User: The target is a bacterial type II toxin-antitoxin system PemK/MazF family toxin.

Target sequence: MAEIRQGELYWCDLGEDDMRPVVVLQNDVVNASRLQTVIVAALTTKLGRSRAPGNVLLDLSEGDLPKQSVVNVSQIFTVHRDQLQTHIGQLSLIRVQQLLDGLWVLLEPRSLP

Starting minibinder: MSNVKTVKRNIKVDGKTYRVSAYYDPNSDDSLITVIHDGIMYALPKKDAKQYSSIFRNFKDEKASKKAQKKAVKEFIKENQ

Predicted starting complex, target first:
């Protein structure tokens, strides 16, 4: 059993022939627990998506990704560990903190005027 | 576990608010500065982040750290005019 760690990138089977790169969001305390699900964010190669709230544009070749990608913090999934297929690479701890702050852009309590 | 050091400030320039975040990992000596404006997150190029090393080296020096982050906001505004 491979140990899943926060910030790792995997090809993920999202069902219905939907295979996409995802990044593990949950922390390593949870990853080391008995929990069989993993909270992930999907990546996209549509680089214009970097202009959506909270999204994070990754550098070319970052994380050993085959194409430059954006972490799409609005596409969060809970997947079973078995849906994480091929390991791609890993984001730095700083990038993990950045993307969590990007997610917080979407989640923090705010009111409409 | 994680030892990433973070300094976050809201900086107001010409009536607009910019959320500036500086991240530093002392174990890898890696750093990053981001600016959030209108929900959109921009990362400064890595070379620019190092010119603001006082944010990270003077983590407990509030005045020096704030001055460096304000400089990052001014540079961001200039780059995105």
């Amino acid at each position: 059993m491979a140990e899943i760690r926060q910030g790792e990138l995997y090809w993920c089977d999202l069902g219905e022939d939907d295979m996409r790169p995802v990044v593990v969001l949950q922390n390593d305390v949870v990853n080391a627990s008995r929990l069989q699900t993993v909270i992930v964010a999907a990546l996209t190669t549509k680089l214009g998506r970097s202009r959506a709230p909270g999204n994070v544009l990754l550098d070319l070749s970052e994380g050993d990704l085959p194409k430059q990608s954006v972490v799409n913090v609005s596409q969060i999934f809970t997947v079973h560990r078995d849906q994480l297929q091929t390991h791609i690479g890993q984001l730095s701890l700083i990038r993990v903190q950045q993307l969590l702050d990007g997610l917080w852009v979407l989640l923090e309590p705010r009111s409409l005027p | 576990m994680s030892n990433v050091k973070t300094v976050k400030r809201n900086i107001k320039v010409d009536g607009k608010t910019y959320r500036v975040s500086a991240y530093y990992d002392p174990n890898s000596d890696d750093s990053l500065i981001t600016v959030i404006h209108d929900g959109i997150m921009y990362a400064l190029p890595k070379k620019d982040a190092k010119q603001y090393s006082s944010i990270f080296r003077n983590f407990k020096d509030e005045k020096a750290s704030k001055k460096a982050q304000k400089k990052a906001v001014k540079e961001f505004i200039k780059e995105n005019q």

Advisor: All the structures and binding effects discussed here are computed, and only experiments could confirm them.

User: What does T34I do to the binder in the first round?

Advisor: It is predicted to be neutral. On the binder's third strand, Ile34 rests against the target's Gln98 just as Thr34 does, so the hydroxyl seems dispensable in this pose. Nearby, binder Asp38 gains a salt bridge with target Arg110, while binder Gly39 loses its backbone hydrogen bond to target Gly54. The starting sequence remains the working design.

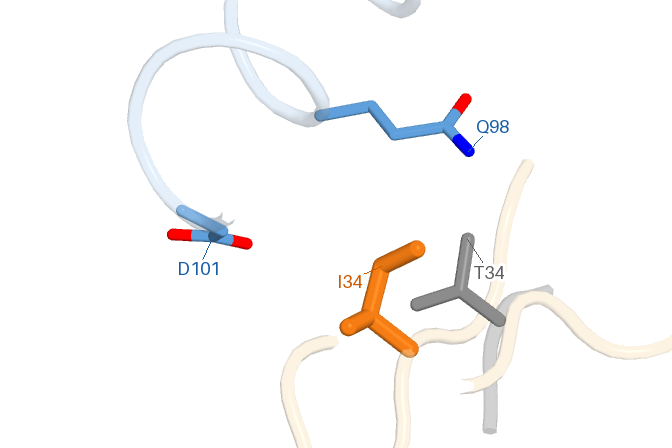
T34I beside the target's Gln98 and Asp101, with the old side chain in gray, the new one in orange and target residues in blue. These views use one predicted model apiece and draw its polar contacts as dashes; the description keeps to bonds found in a majority of the models.

User: What about K8L?

Advisor: Predicted affinity falls. Lys8, on the binder's first strand, forms a salt bridge with the target's Asp101, whereas leucine finds no lasting partner. Removing a positive charge beside that carboxylate is the likely cost, and Lys8 stays.

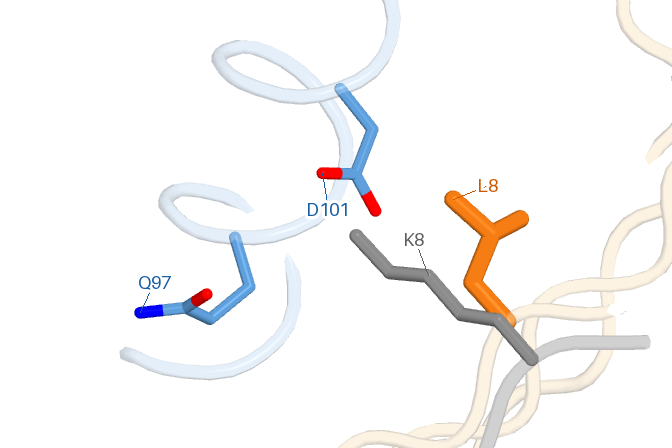
K8L, shown with the target's Gln97 and Asp101.

User: How does L32F fare?

Advisor: It scores far below the working design. Leu32, on the binder's third strand, nestles against Ile94 and Gln98 of a target helix. With phenylalanine there is no reliable prediction of how the proteins meet, so new contacts cannot be described. The rigid ring may be too bulky for a space that suits leucine, which is retained.

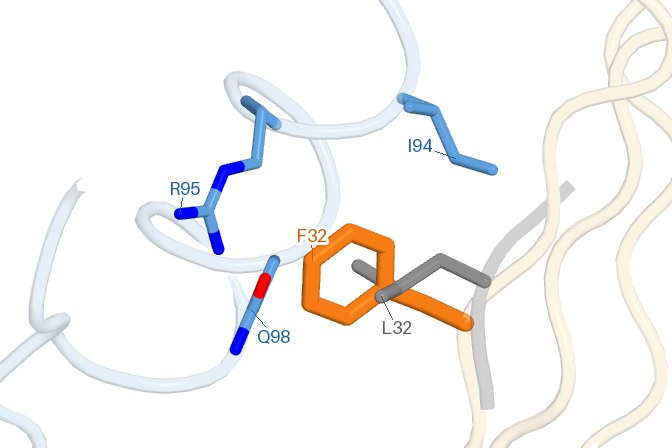
L32F, with target residues Ile94, Arg95 and Gln98.

User: And T6V?

Advisor: This substitution is predicted to be beneficial. Threonine and valine alike only graze the target's Gln97 from the binder's first strand, so the contacts do not explain the gain. Valine keeps threonine's branched shape while replacing its hydroxyl with a methyl group, which might suit the strand's local packing. T6V joins the working design.

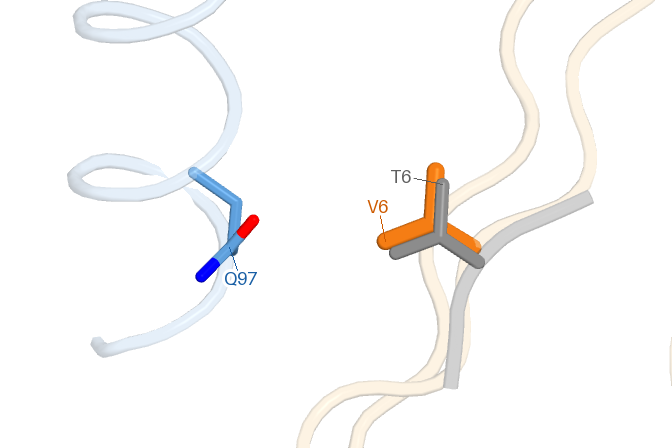
T6V and the target's Gln97.

User: What happens with T34Y?

Advisor: The variant scores below the working design. Tyr34 keeps threonine's contact with the target's Gln98 and reaches on to Asp101, lying against it and forming a hydrogen bond. However, binder Tyr23 loses its packing against those same residues. Since isoleucine is tolerated here, the trouble is plausibly a large ring crowding its neighbor. Thr34 stays.

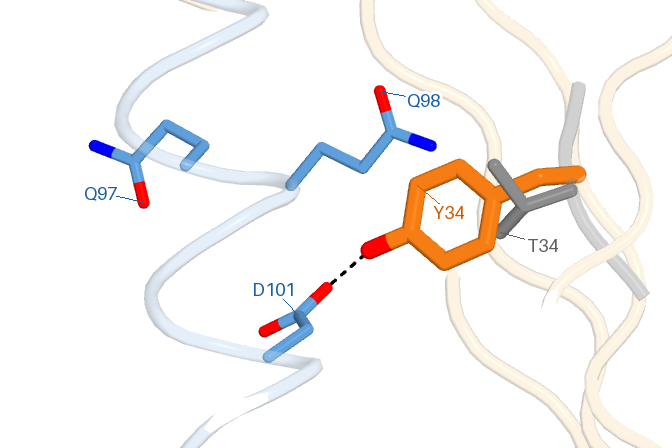
T34Y, with Gln97, Gln98 and Asp101 of the target.

User: What is the effect of V6L?

Advisor: It is predicted to be deleterious. Where Val6 brushes the target's Gln97, Leu6 brushes Asp101, and neither makes substantial contact. Leucine is also hydrophobic, so greasiness alone cannot account for valine's advantage. A compact side chain that branches close to the backbone, a shape strands favor, may matter as well. Val6 is kept.

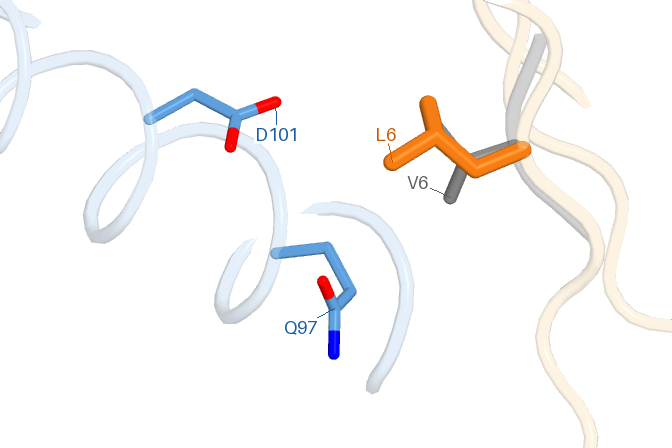
V6L near the target's Gln97 and Asp101.

User: What does M1D do?

Advisor: Predicted affinity is essentially unchanged. Neither methionine nor aspartate at the binder's N-terminus makes persistent contact with the target, which probably explains why the added charge matters so little. The working design keeps Met1.

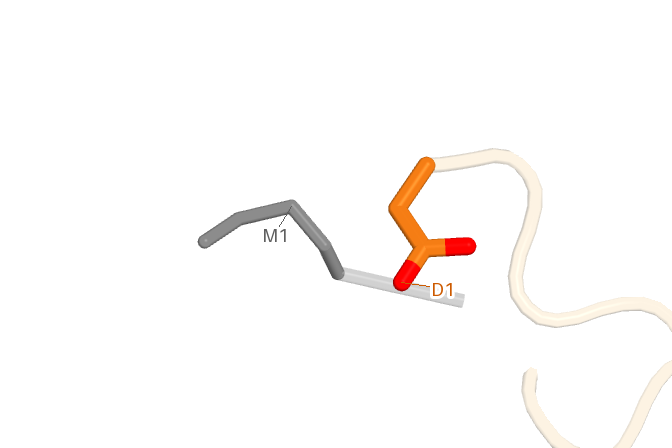
M1D, with the old binder overlaid on the new pose and no target residue near enough to draw.

User: How about P45L?

Advisor: Predicted affinity rises sharply. Pro45, on the binder's fourth strand, has no stable contact with the target, but Leu45 lies against the target's Arg95, whose long side chain offers a partly nonpolar surface. Replacing proline also restores a backbone NH, which may help the strand.

The binder shifts on the target as well. Its Leu32 now reaches Gln97, and its Thr34 touches and hydrogen-bonds to Asp101. In exchange, binder Val4 and Tyr23 leave target Ile94, and binder Lys8 gives up its salt bridge with Asp101. The gain may reflect this whole reseating as much as the new leucine contact. P45L is carried forward alongside T6V.

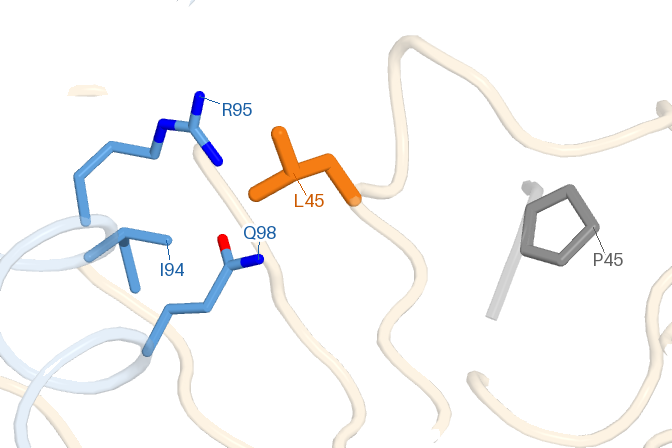
P45L with the target's Ile94, Arg95 and Gln98, the old binder overlaid on the new pose.

User: What comes of V4L?

Advisor: It scores about level with the working design. In the binder's N-terminal loop, Val4 touches the target's Leu93, and the longer leucine extends to Ile94 and Gln97 too. Binder Leu32 meanwhile loses Gln97, so the added packing may merely be offset. Val4 remains.

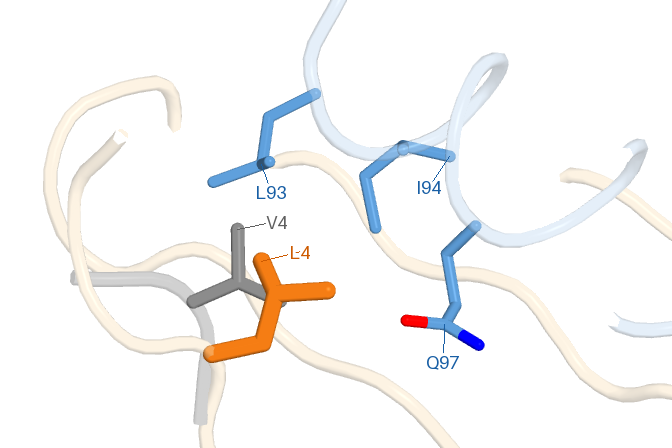
V4L alongside target residues Leu93, Ile94 and Gln97.

User: And G39E?

Advisor: It is predicted to be strongly deleterious. Gly39, in the loop between the binder's third and fourth strands, only skims the target's Pro53, Val105 and Arg110. Glu39 presses against Pro53 and Val105, makes a backbone hydrogen bond with Gly54 and forms a salt bridge with Arg110.

Elsewhere, though, the binder's Leu32 loses Gln97, its Thr34 loses Asp101, and its Arg19 comes close to the like-charged Arg110, although Lys8 regains its salt bridge. The loop may need a backbone shape that glycine adopts most easily, so that a side chain here disturbs the wider fit. Gly39 stays.

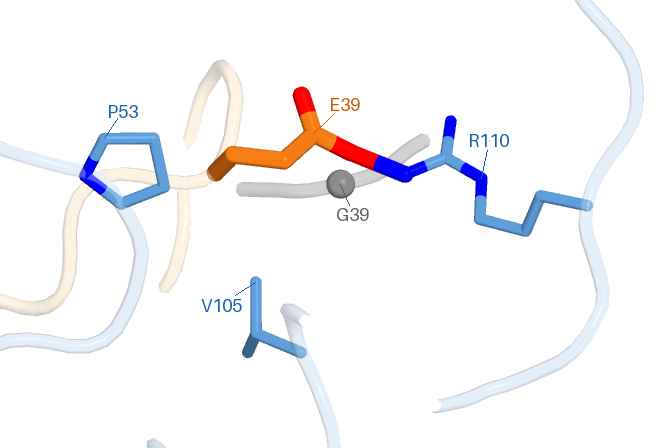
G39E, with the target's Pro53, Val105 and Arg110.

User: What does Y24E do?

Advisor: Predicted affinity drops steeply. Position 24, on the binder's second strand, has only marginal contact with the target's Ile94 as either tyrosine or glutamate. Binder Leu32 slips off target Gln97, but that also happens with the neutral V4L, so the contacts explain little. The ring may instead support the binder's own fold, and Tyr24 is retained.

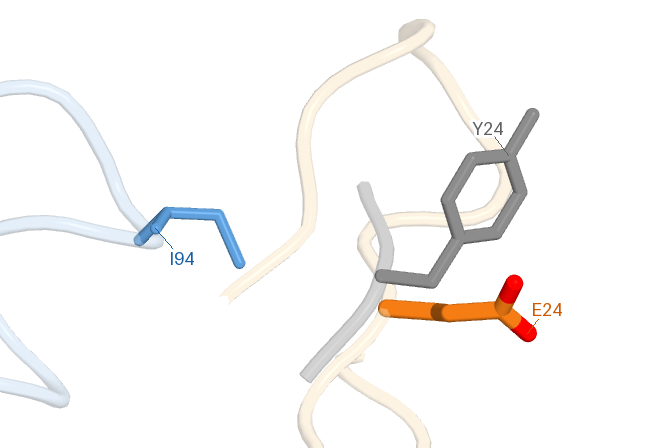
Y24E and the target's Ile94.

User: How does D30E compare?

Advisor: It scores far below the working design. Asp30, early in the binder's third strand, fits against the target's Ile94, while Glu30 only grazes Ile94 and Ser92. The binder's Leu32 and Thr34 lose hold of Gln97 and Asp101, respectively, though its Val6 gains Gln97 and its Lys8 pairs with Asp101 again. The charge is unchanged, which points to side-chain length and geometry as the issue. Asp30 stays.

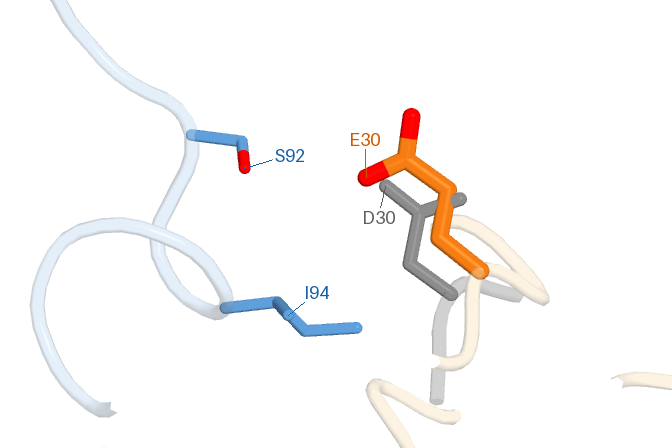
D30E next to the target's Ser92 and Ile94.

User: What about G39N?

Advisor: Predicted affinity falls. Unlike the lightly touching glycine, Asn39 settles against the target's Pro53 and Val105 and hydrogen-bonds to Arg110 and the backbone of Gly54. Its binder neighbor Asp38, however, loses a salt bridge with Arg110. Asparagine tolerates glycine-like backbone shapes better than glutamate does, which could explain the smaller penalty. Both add local contacts without a predicted benefit, and glycine is kept.

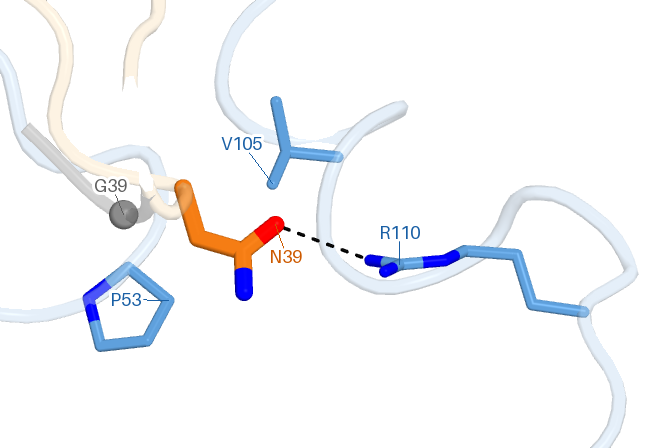
G39N with target residues Pro53, Val105 and Arg110, the old binder overlaid on the new pose.

User: What happens with L32A?

Advisor: A large predicted loss of affinity follows. The binder's Leu32 spans the target's Ile94, Gln97 and Gln98, whereas alanine hardly reaches Ile94 and Gln98. Binder Thr34 also loses Asp101 and binder Asp38 loses Arg110, and new contacts from Val4, Lys8 and Tyr23 evidently do not compensate. Taken with the phenylalanine result, this suggests a site sized for a medium aliphatic side chain. Leu32 remains.

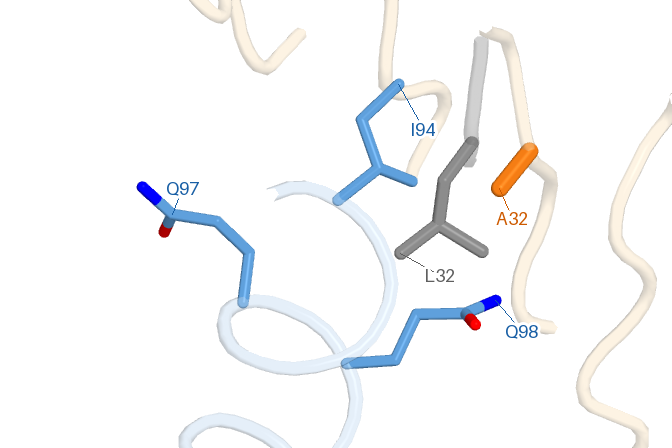
L32A, shown with Ile94, Gln97 and Gln98 of the target.

User: And Y24K?

Advisor: The substitution is predicted to be highly deleterious. Lysine, like tyrosine, scarcely meets the target's Ile94, and the salt bridge between binder Lys47 and target Asp59 disappears. Opposite charges at position 24 both carry a large penalty, so losing the aromatic ring, perhaps a structural support, is a likelier cause than the sign of the charge. The working design keeps Tyr24.

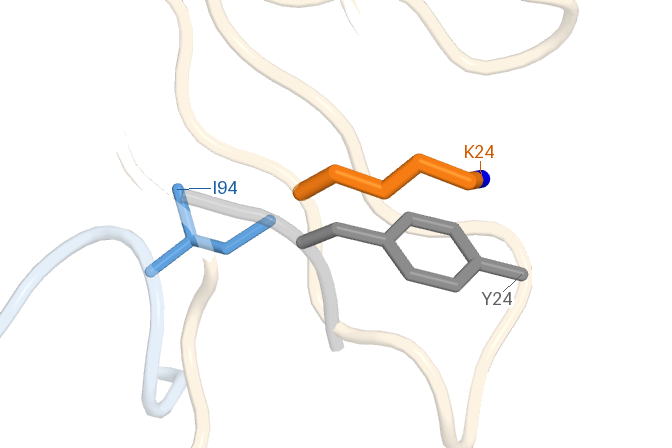
Y24K with the target's Ile94.

User: How does M41T fare?

Advisor: It scores far below the working design. From the binder's fourth strand, Met41 stretches across the target's Asp101, Gly102 and Val105, while Thr41 makes only glancing contact with Asn55. The binder moves, bringing its Val4 and Val6 onto the target helix but breaking the contacts of Leu32 with Gln97 and Thr34 with Asp101. Glycine leaves room on a helix surface, which flexible methionine can probably fill and short, polar threonine cannot. Met41 stays.

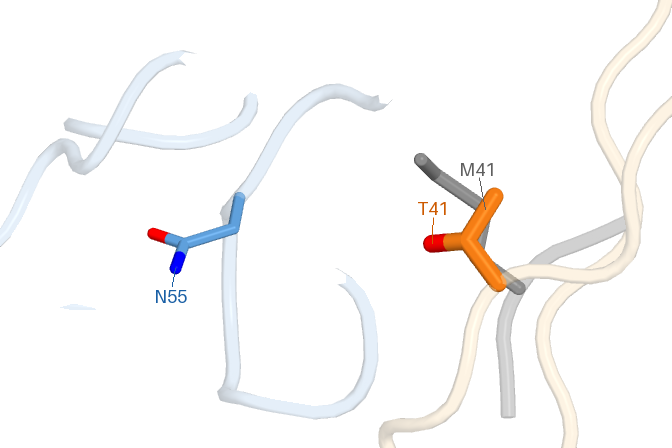
M41T and the target's Asn55, with the old binder overlaid on the new pose.

User: What is the effect of D30H?

Advisor: Predicted affinity falls a long way. Histidine keeps only a trace of aspartate's contact with the target's Ile94, and the binder changes position. Its Tyr23 gains Ile94 and Gln98 and its Lys8 regains Asp101, but the Leu32 contact with Gln97 and the Thr34 bond to Asp101 again vanish. Histidine and glutamate are both larger than aspartate, so this spot seems to need its compact shape. Asp30 is retained.

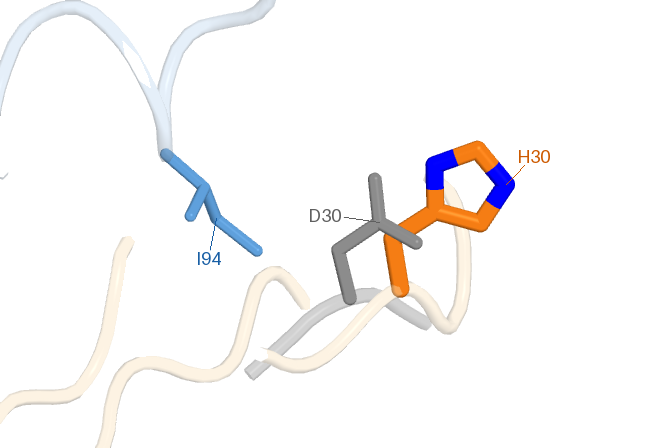
D30H beside the target's Ile94.

User: What does R19Y do?

Advisor: It is predicted to be deleterious. Arg19, on the binder's second strand, forms a salt bridge with the target's Glu108, which tyrosine only brushes. An uncharged ring cannot replace that ion pair, the probable reason for the loss, so Arg19 stays.

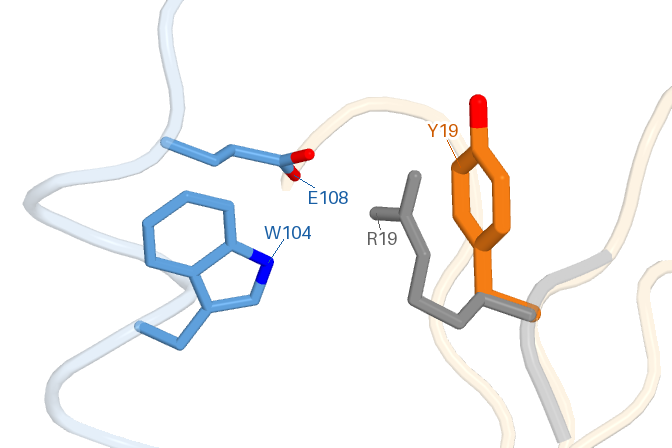
R19Y, with the target's Trp104 and Glu108.

User: Which design is best overall?

Advisor: The one carrying T6V/P45L. Its predicted affinity is far above that of the starting binder, and its interface is modelled with confidence.

Final sequence: MSNVKVVKRNIKVDGKTYRVSAYYDPNSDDSLITVIHDGIMYALLKKDAKQYSSIFRNFKDEKASKKAQKKAVKEFIKENQ

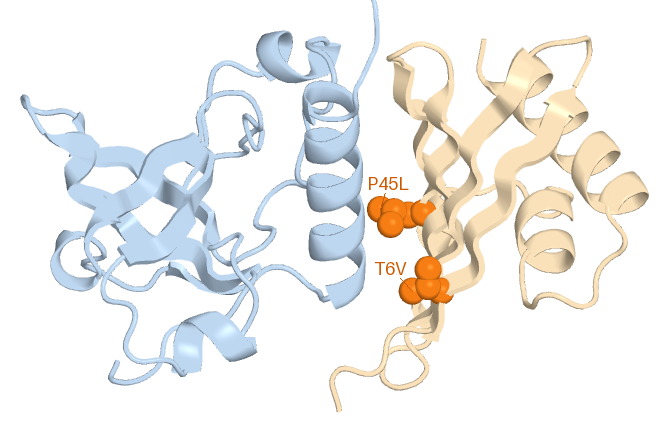
The whole final complex, with the target in pale blue, the binder in pale orange and the side chains that differ from the start as orange spheres.

User: What does this target want from a binder?

Advisor: The predictions favor a sheet laid along the target's helical surface from Leu93 to Val105. On the binder, they favor a medium aliphatic Leu32 against Ile94, Gln97 and Gln98, a long, flexible Met41 over Gly102 and Val105, Leu45 against Arg95, and a compact Asp30 beside Ile94. Binder Tyr23 and Thr34 hydrogen-bond to the target's Asp101, a pairing that a bulky ring at position 34 might crowd.

Around the edges, the modelled interface uses complementary charges: binder Arg19 with target Glu108, Asp38 with Arg110, and Lys47 with Asp59, though only Arg19 is tested directly. Lys8 is preferred to leucine in the starting pose, but its salt bridge is absent from the final one. Binder Val6, Tyr24 and Gly39 are favored despite little contact, perhaps because they shape the binder itself.

The predictions argue against a much larger or smaller residue at binder position 32, a bigger one at 30, a short polar one at 41, a charge at 24, or replacing Gly39. Extra local contacts bring no predicted gain when they come at the expense of the surrounding fit.